Scientist: The target is a cystatin-like fold lipoprotein from Staphylococcus: MKKYYAFLLSLVLILGACGNKYDEEIDSVAKEVNKDISKNDEEFVRYNKDKANTYVYDDGNIIILNYKSMKDSDVDVYKLYKKNQTSGQYEYESGAAKKYMKNNEPDYKEENMK

The starting binder is an antibody Fv: VH: QVQLQESGPGLVKPSETLSLTCTVSGFSISEYFFHWVRQAPGKGLEWLGVIDIDGDPEYNTPFTSRLTISVDTSKNQFSLKLSSVTAADTAVYYCARTLGSPKLHWGQGTLVTVSS VL: EIVLTQSPDFQSVTPKEKVTITCRASQSVDSGIHWYQQKPDQSPKLLIKHATTLESGIPSRFSGSGSGTDFTLTINSLEAEDAATYYCQQSKGLILTFGQGTKLEIK

Predicted structure:
């Protein structure tokens, strides 16, 4: 009787170790946005979720990044990534981020930019 | 690495609207911010305003009542309209682009003369 | 509103001499002053960013100093090609302010 209660409690504790629901989607977008930086311009700063604002919409289908993308600049940018439903990859969509944010509420947000 | 080309009429009559277009070409980088800067003959640089790709302009205070800056993303173009012009608006007009750094990428400039 | 005041407005100088141009901001801008060179019939060219950082491809005879409200552009051993008008510039976010300019001529 008493031993299986301890076993059940151990199983419950193991289940509580997960991060947020969208960690994998955010990591996929982080990889995608940072891939382009290495090809194009040495003055760009890599996206880092611990120093950026990250917004997830439409159950992970839309992810918007807001961060300071230029070294030693007080100007920040907004980048929208949309999940391609066929490939499962995120694709950048220019000129769309602020309009989307005005018309939609995020499912998840993490605001770490100072 | 980025080409900016100002275009528009070189002569505008007083009281009319000055209208210029800046066409952007030859790039793979994201362009978030476009400035308009002018320079009257023999005078210094004067910032007019800025617009981002989402269409949110900011204007230098003296121009807020006369200046409209707009964007056409389908044509990679930014536009300037300055209403009610006088001889004081005669200048070389530059468009310039930045990614948010202090380095502006300038067009060659276009002279607009306001005269009867 | 930030005002940038340059000094002098005009200077005629001998080649190989040291030139100093100053820029005073009406309030503190930390290190947010940038320096541009403009030659006749040309677009402005960035020389110095963030008060002290030399832009890539700019000759080492150009240097910048200062912070807060008082800033200096220095040209060590002036060359004839340095005849131009020089502007300090400040940005607050995307809002730009230019100094009135300093015209530099060669004797």

Where do they meet?

Colleague: The heavy chain covers target strand residues Val77 and Lys79 and loop residues Phe44, Met70, Val75 and Gly95, and reaches helical Lys98. The light chain meets Glu43 and the loop from Asp72 to Val75. Binder residues are always marked heavy or light, unmarked ones are the target's, and numbering is sequential along each chain. All structures and effects on binding here are computed, not measured.

Scientist: Does serine in place of heavy Gly100 reduce affinity for the target?

Colleague: Yes, predicted affinity decreases. This CDR-H3 glycine hydrogen-bonds to Ser73 through its backbone, and the mutant has no reliable pose. The loop may need glycine's small size or flexibility.

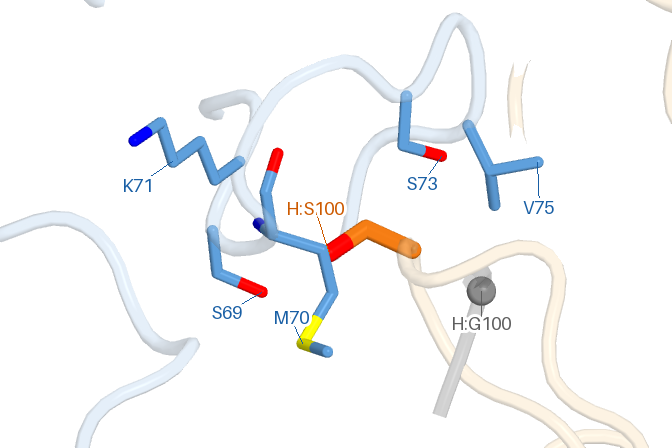
Serine (orange) in place of heavy Gly100 (gray), overlaid on the earlier pose, with target Met70, Lys71 and Ser73 in blue. The close-ups each come from a single predicted structure, whose polar contacts are dashed; the discussion ignores those that don't recur across predictions.

Scientist: Is asparagine in place of heavy Gly100 likely to make the binder stickier?

Colleague: No, it is predicted to be less sticky. Again the arrangement with the Ser73 bond gives way to an uncertain one, so a polar side chain seems no substitute for glycine.

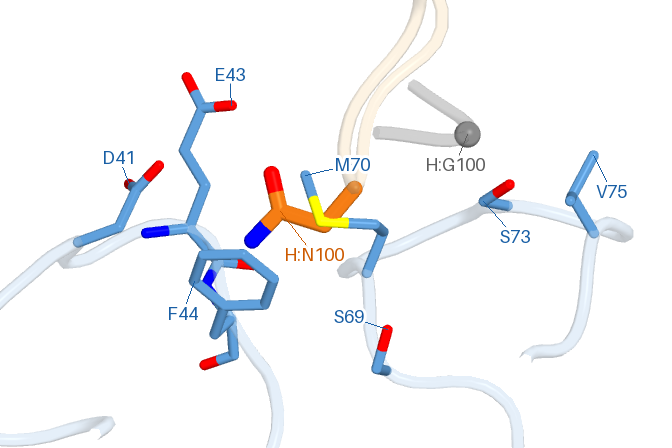
Asparagine in place of heavy Gly100, overlaid on the earlier pose near Phe44, Met70 and Ser73.

Scientist: Identify the impact of tryptophan in place of heavy Asp52.

Colleague: Computed binding strength decreases. The CDR-H2 aspartate forms a salt bridge with Lys98, which a bulky neutral ring cannot do. That is a plausible cause, though the mutant cannot be placed with confidence.

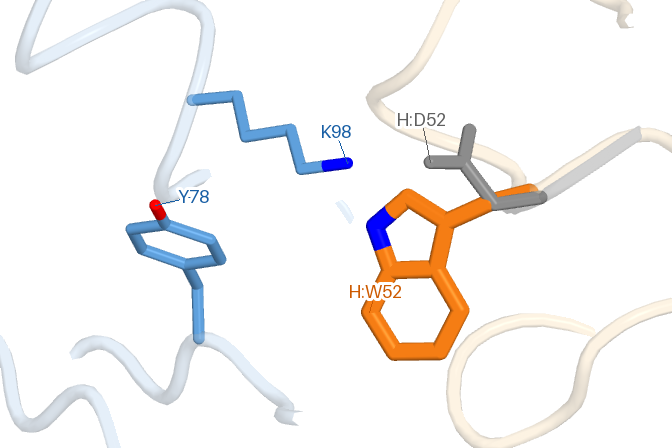
Tryptophan in place of heavy Asp52, overlaid on the earlier pose near Tyr78 and Lys98.

Scientist: Phenylalanine in place of heavy Tyr32, with arginine in place of heavy Asp54: keep or toss?

Colleague: Toss; predicted binding worsens. The CDR-H1 tyrosine lies against Val77 and Lys79 and hydrogen-bonds to Tyr92, while the CDR-H2 aspartate touches Gly95 and Lys98. The mutant has no clear pose. Losing the hydroxyl or putting positive charge beside Lys98 could each be responsible.

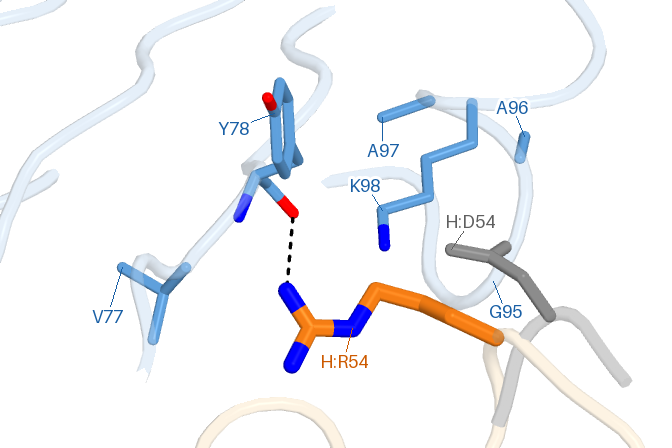
Arginine in place of heavy Asp54, near Gly95 and Lys98.

Scientist: How would you describe the impact of asparagine in place of light Leu94?

Colleague: Negative, by the prediction. This CDR-L3 leucine rests on Val75, and a polar amide probably suits that nonpolar neighbour less well. The mutant's own contacts are uncertain.

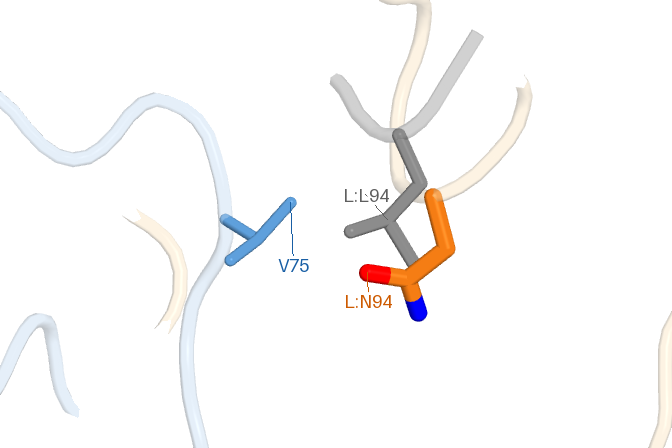
Asparagine in place of light Leu94, beside Val75.

Scientist: Would it bind better or worse with isoleucine in place of heavy Leu99 and glutamine in place of heavy Gly100?

Colleague: Worse, as modelled. The leucine sits against Phe44 and Met70, beside the glycine's bond to Ser73, and no dependable pose emerges after the mutations. Their effects cannot be separated. The starting binder remains the working design.

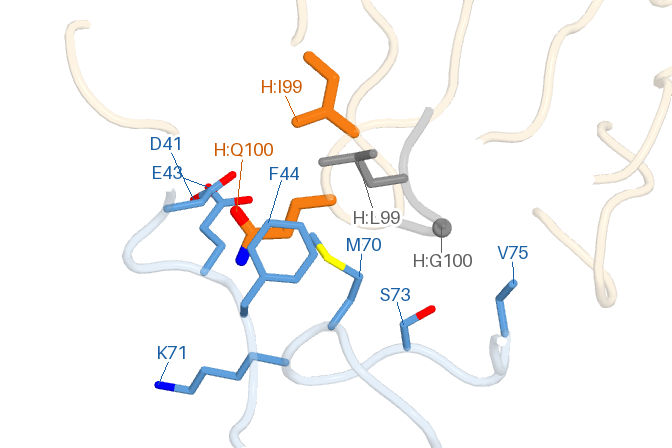
Isoleucine and glutamine in place of heavy Leu99 and Gly100, overlaid on the earlier pose near Phe44, Met70 and Ser73.

Scientist: Does glycine in place of heavy Ser30 reduce affinity?

Colleague: No, predicted affinity increases, and this becomes the working design. The CDR-H1 serine only grazes Tyr92, and glycine makes no lasting contact. Elsewhere, heavy Asp54 gains a hydrogen bond to the Lys98 backbone, and light Glu55 no longer sits close to the like-charged Glu43. The benefit may be indirect, through how the loop settles.

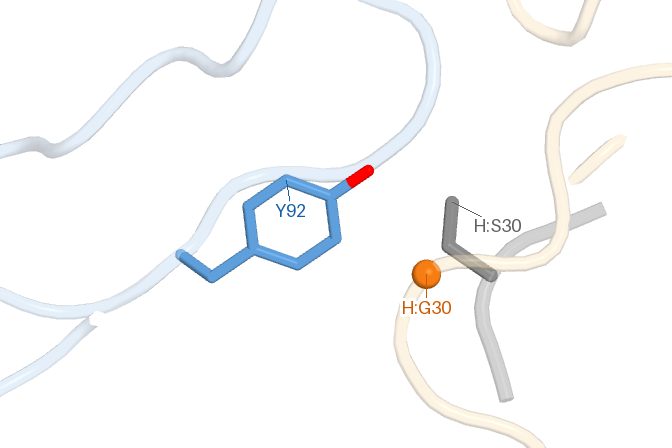
Glycine in place of heavy Ser30, near Tyr92.

Scientist: Is leucine in place of heavy Pro102 likely to make it stickier?

Colleague: Yes, it is predicted to be stickier, and the mutation is kept. The CDR-H3 proline has no stable contact, whereas leucine reaches Val75. The pose shifts: heavy Tyr32 bonds to the Tyr78 backbone, heavy Phe33 meets Met70 and heavy Lys103 meets Glu43. These gains apparently outweigh losing heavy Leu99's contact with Phe44 and the hydrogen bonds to Ser73 and Asp74.

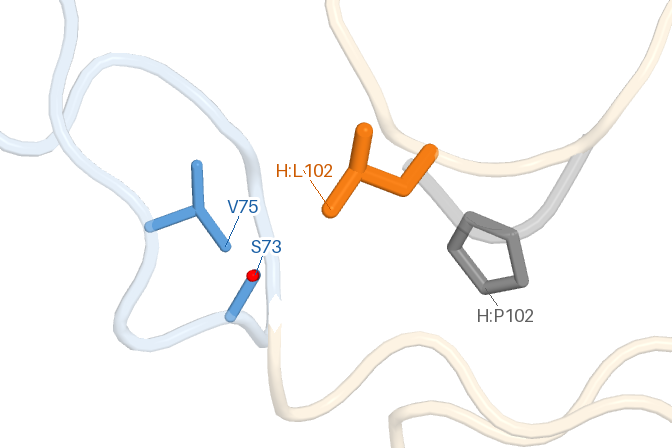
Leucine in place of heavy Pro102, near Ser73 and Val75.

Scientist: Identify the impact of lysine in place of heavy Glu58.

Colleague: Computed binding strength increases, so the lysine joins the working design. Neither residue at this CDR-H2 position holds a target contact, and heavy Asp54 loses its bond to the Lys98 backbone. The contacts do not explain the gain.

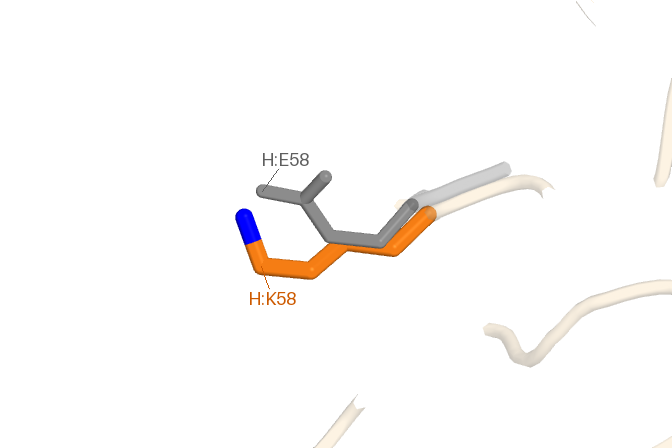
Lysine in place of heavy Glu58, with no target residue close enough to show.

Scientist: Isoleucine in place of light Leu94: keep or toss?

Colleague: Either; predicted binding is about the same, and leucine stays. Both touch Val75. Taken with the asparagine mutant, this suggests that nonpolar character matters more here than exact shape.

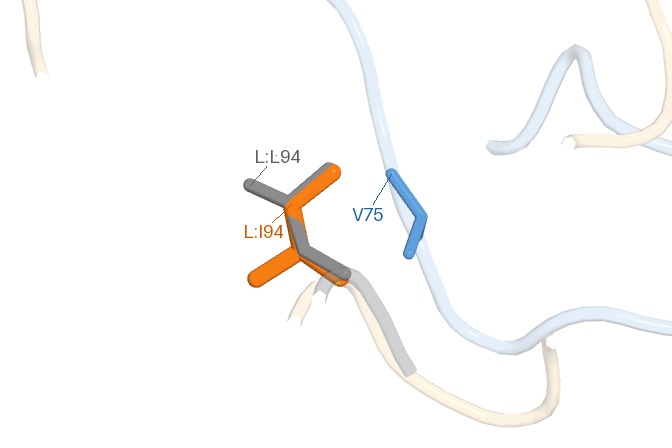
Isoleucine in place of light Leu94, beside Val75.

Scientist: How would you describe the impact of asparagine in place of heavy Ser28, with glutamine in place of heavy Lys103?

Colleague: Strongly positive in the prediction, and both are carried forward. In CDR-H1, asparagine brushes Tyr92 where serine has no regular partner. In CDR-H3, the salt bridge to Glu43 becomes a hydrogen bond. Heavy Ile29 now nestles against helical Val33 and Ile37, and its backbone bonds to Lys79. That nonpolar packing may outweigh the losses: heavy Asp54's bond to the Ala96 backbone, heavy Leu102 on Val75 and light His50 on Glu43. Neither mutation can be credited alone.

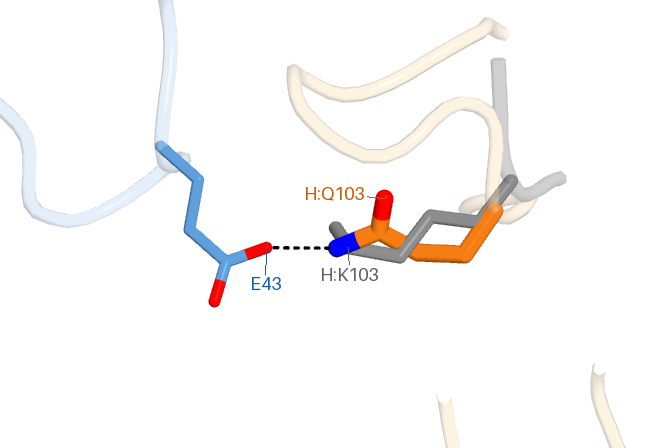
Glutamine in place of heavy Lys103, beside Glu43.

Scientist: Would it bind better or worse with leucines in place of heavy Phe33 and heavy Gly100?

Colleague: Far worse, as modelled. In the working design, the CDR-H1 ring spans Met70, Val75 and Val77, and the glycine makes backbone-to-backbone hydrogen bonds with Glu42 and Lys71. The mutant finds no convincing pose, and disturbing either patch could account for that.

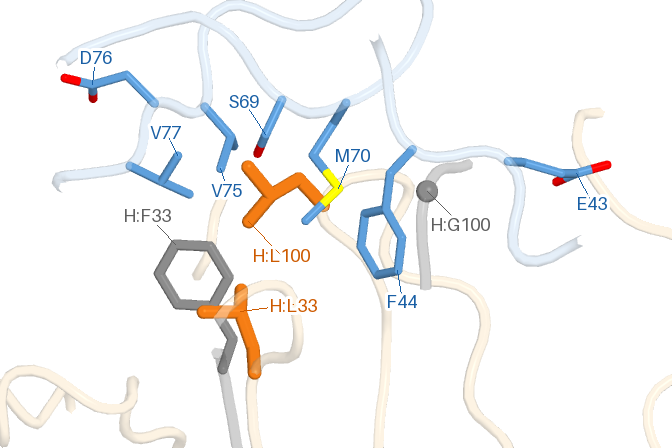
Leucines in place of heavy Phe33 and Gly100, overlaid on the earlier pose near Phe44, Met70, Val75 and Val77.

Scientist: Does aspartate in place of heavy Ile53, with alanine in place of heavy Gly100, reduce affinity?

Colleague: Yes, predicted affinity falls sharply. The CDR-H2 isoleucine lies on Ser94 and Gly95, whereas aspartate touches Val77 and bonds to the Tyr78 backbone. Alanine meets Glu43 and Phe44 and keeps the Lys71 bond, but loses the one to Glu42. The pose shifts and heavy Ile29 leaves Val33 and Lys79, with the blame unclear between the two mutations.

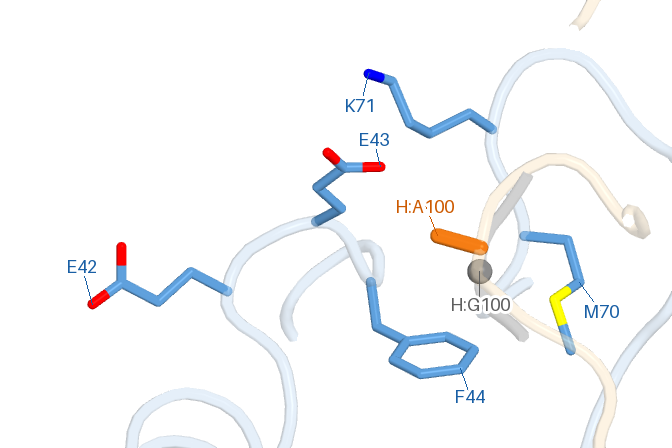
Alanine in place of heavy Gly100, near Glu42, Glu43, Phe44 and Lys71.

Scientist: Is tryptophan in place of heavy Gly100 likely to make it stickier?

Colleague: No, it is expected to be far less sticky. The ring reaches Ile37 and Phe44, but both backbone bonds disappear, and heavy Ile29 loses Asp36 and Ile37. Added nonpolar surface seems a poor trade for the close backbone approach that glycine allows.

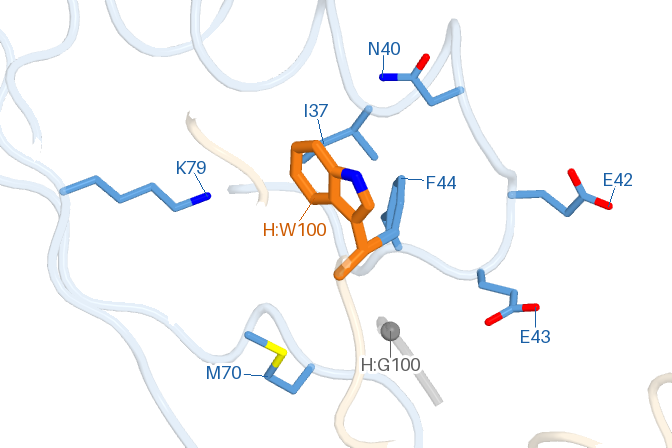
Tryptophan in place of heavy Gly100, near Ile37, Glu42 and Phe44.

Scientist: Identify the impact of glycine in place of heavy Ile53.

Colleague: Computed binding strength decreases. Packing against Ser94 and Gly95 dwindles to a faint touch on Gly95. Heavy Asn28 and heavy Gly30 gain contacts around Tyr92, but heavy Ile29 loses Val33, Asp36 and Ile37. Heavy Ile53 may help keep the neighbouring loop seated.

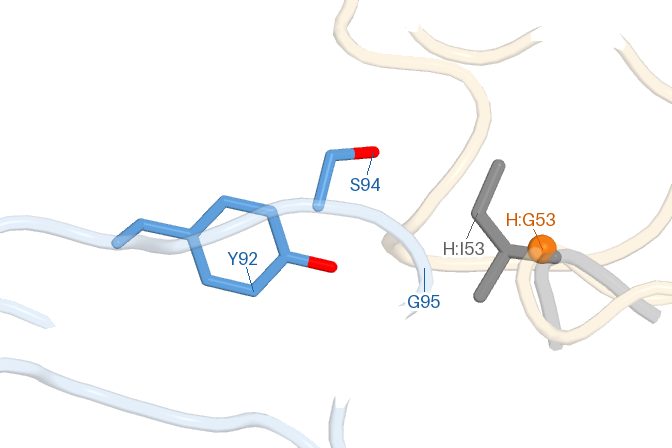
Glycine in place of heavy Ile53, near Tyr92, Ser94 and Gly95.

Scientist: Arginine in place of heavy Tyr32: keep or toss?

Colleague: Toss; predicted binding worsens greatly. Arginine retains the Val77 contact and the Tyr78 backbone bond, and adds a bond to Tyr92. However, the ring's packing against Tyr78 and Lys79 goes, and heavy Ile29 loses Val33, Ile37 and Lys79. A flexible cation probably fits beside Lys79 less well than a flat ring.

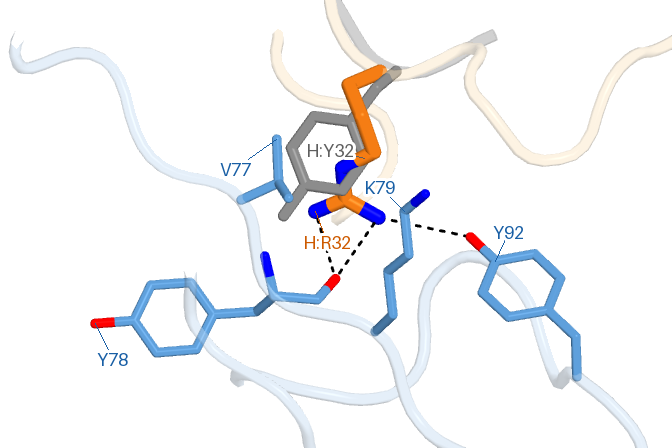
Arginine in place of heavy Tyr32, near Val77, Tyr78, Lys79 and Tyr92.

Scientist: How would you describe the impact of aspartate in place of heavy Ile53 on its own?

Colleague: Strongly negative, by the prediction. It trades the Ser94 and Gly95 contacts for a bond to the Tyr78 backbone. Despite new CDR-H1 contacts with Tyr92 and Phe44, heavy Ile29 comes off the helix. This mutation is costly even with heavy Gly100 intact, suggesting a need for nonpolar bulk here.

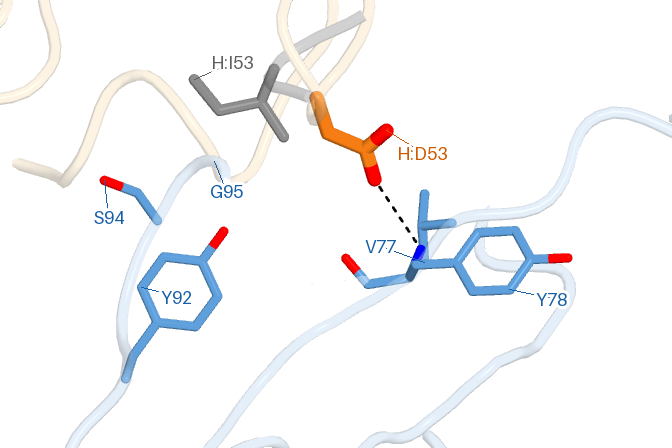
Aspartate in place of heavy Ile53, near Tyr78, Ser94 and Gly95.

Scientist: Would it bind better or worse with serine back in place of heavy Gly30?

Colleague: Far worse, as modelled. Glycine skims Phe44, serine skims Tyr92, and heavy Ile29 loses Ile37. Glycine may let its neighbour reach the helix, though such small contact changes hardly explain so large a drop.

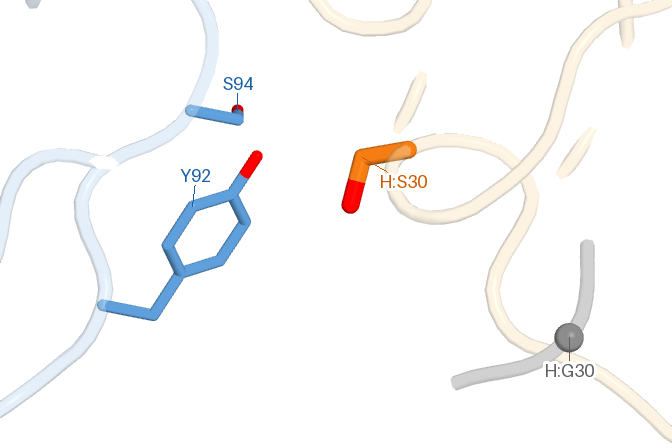
Serine in place of heavy Gly30, near Tyr92 and Ser94, with the old binder overlaid on the new pose.

Scientist: Which design comes out best?

Colleague: The working design with heavy Asn28, Gly30, Lys58, Leu102 and Gln103. It has a confidently modelled interface and is predicted to bind far better than the start: VH: QVQLQESGPGLVKPSETLSLTCTVSGFNIGEYFFHWVRQAPGKGLEWLGVIDIDGDPKYNTPFTSRLTISVDTSKNQFSLKLSSVTAADTAVYYCARTLGSLQLHWGQGTLVTVSS VL: EIVLTQSPDFQSVTPKEKVTITCRASQSVDSGIHWYQQKPDQSPKLLIKHATTLESGIPSRFSGSGSGTDFTLTINSLEAEDAATYYCQQSKGLILTFGQGTKLEIK

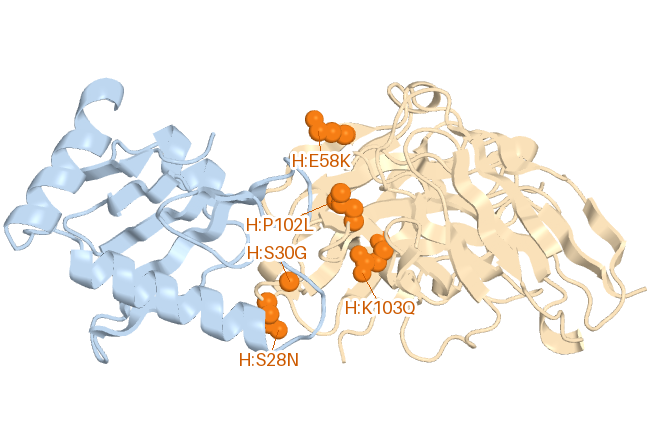
The final complex, with the target pale blue, the binder pale orange and side chains that differ from the start as orange spheres.

Scientist: What does this target want from a binder?

Colleague: The predictions favor nonpolar packing with polar partners around it. Heavy Ile29 lies against Val33 and Ile37, the rings of heavy Tyr32 and Phe33 cover the surface from Met70 to Lys79, and heavy Ile53 rests on Ser94 and Gly95. Heavy Leu102 meets Met70, and leucine or isoleucine at light position 94 suits Val75. Heavy Asp52, Asp54 and Asp56 surround Lys98, heavy Arg97 pairs with Glu42, and heavy Gln103 and light Lys49 engage Glu43.

They also favor glycine at heavy positions 30 and 100. They argue against side chains there, against shrinking or charging heavy Ile53, and against arginine at heavy position 32, a bulky neutral ring in place of heavy Asp52, or a polar residue facing Val75. New hydrogen bonds are not expected to make up for pulling heavy Ile29 off the helix.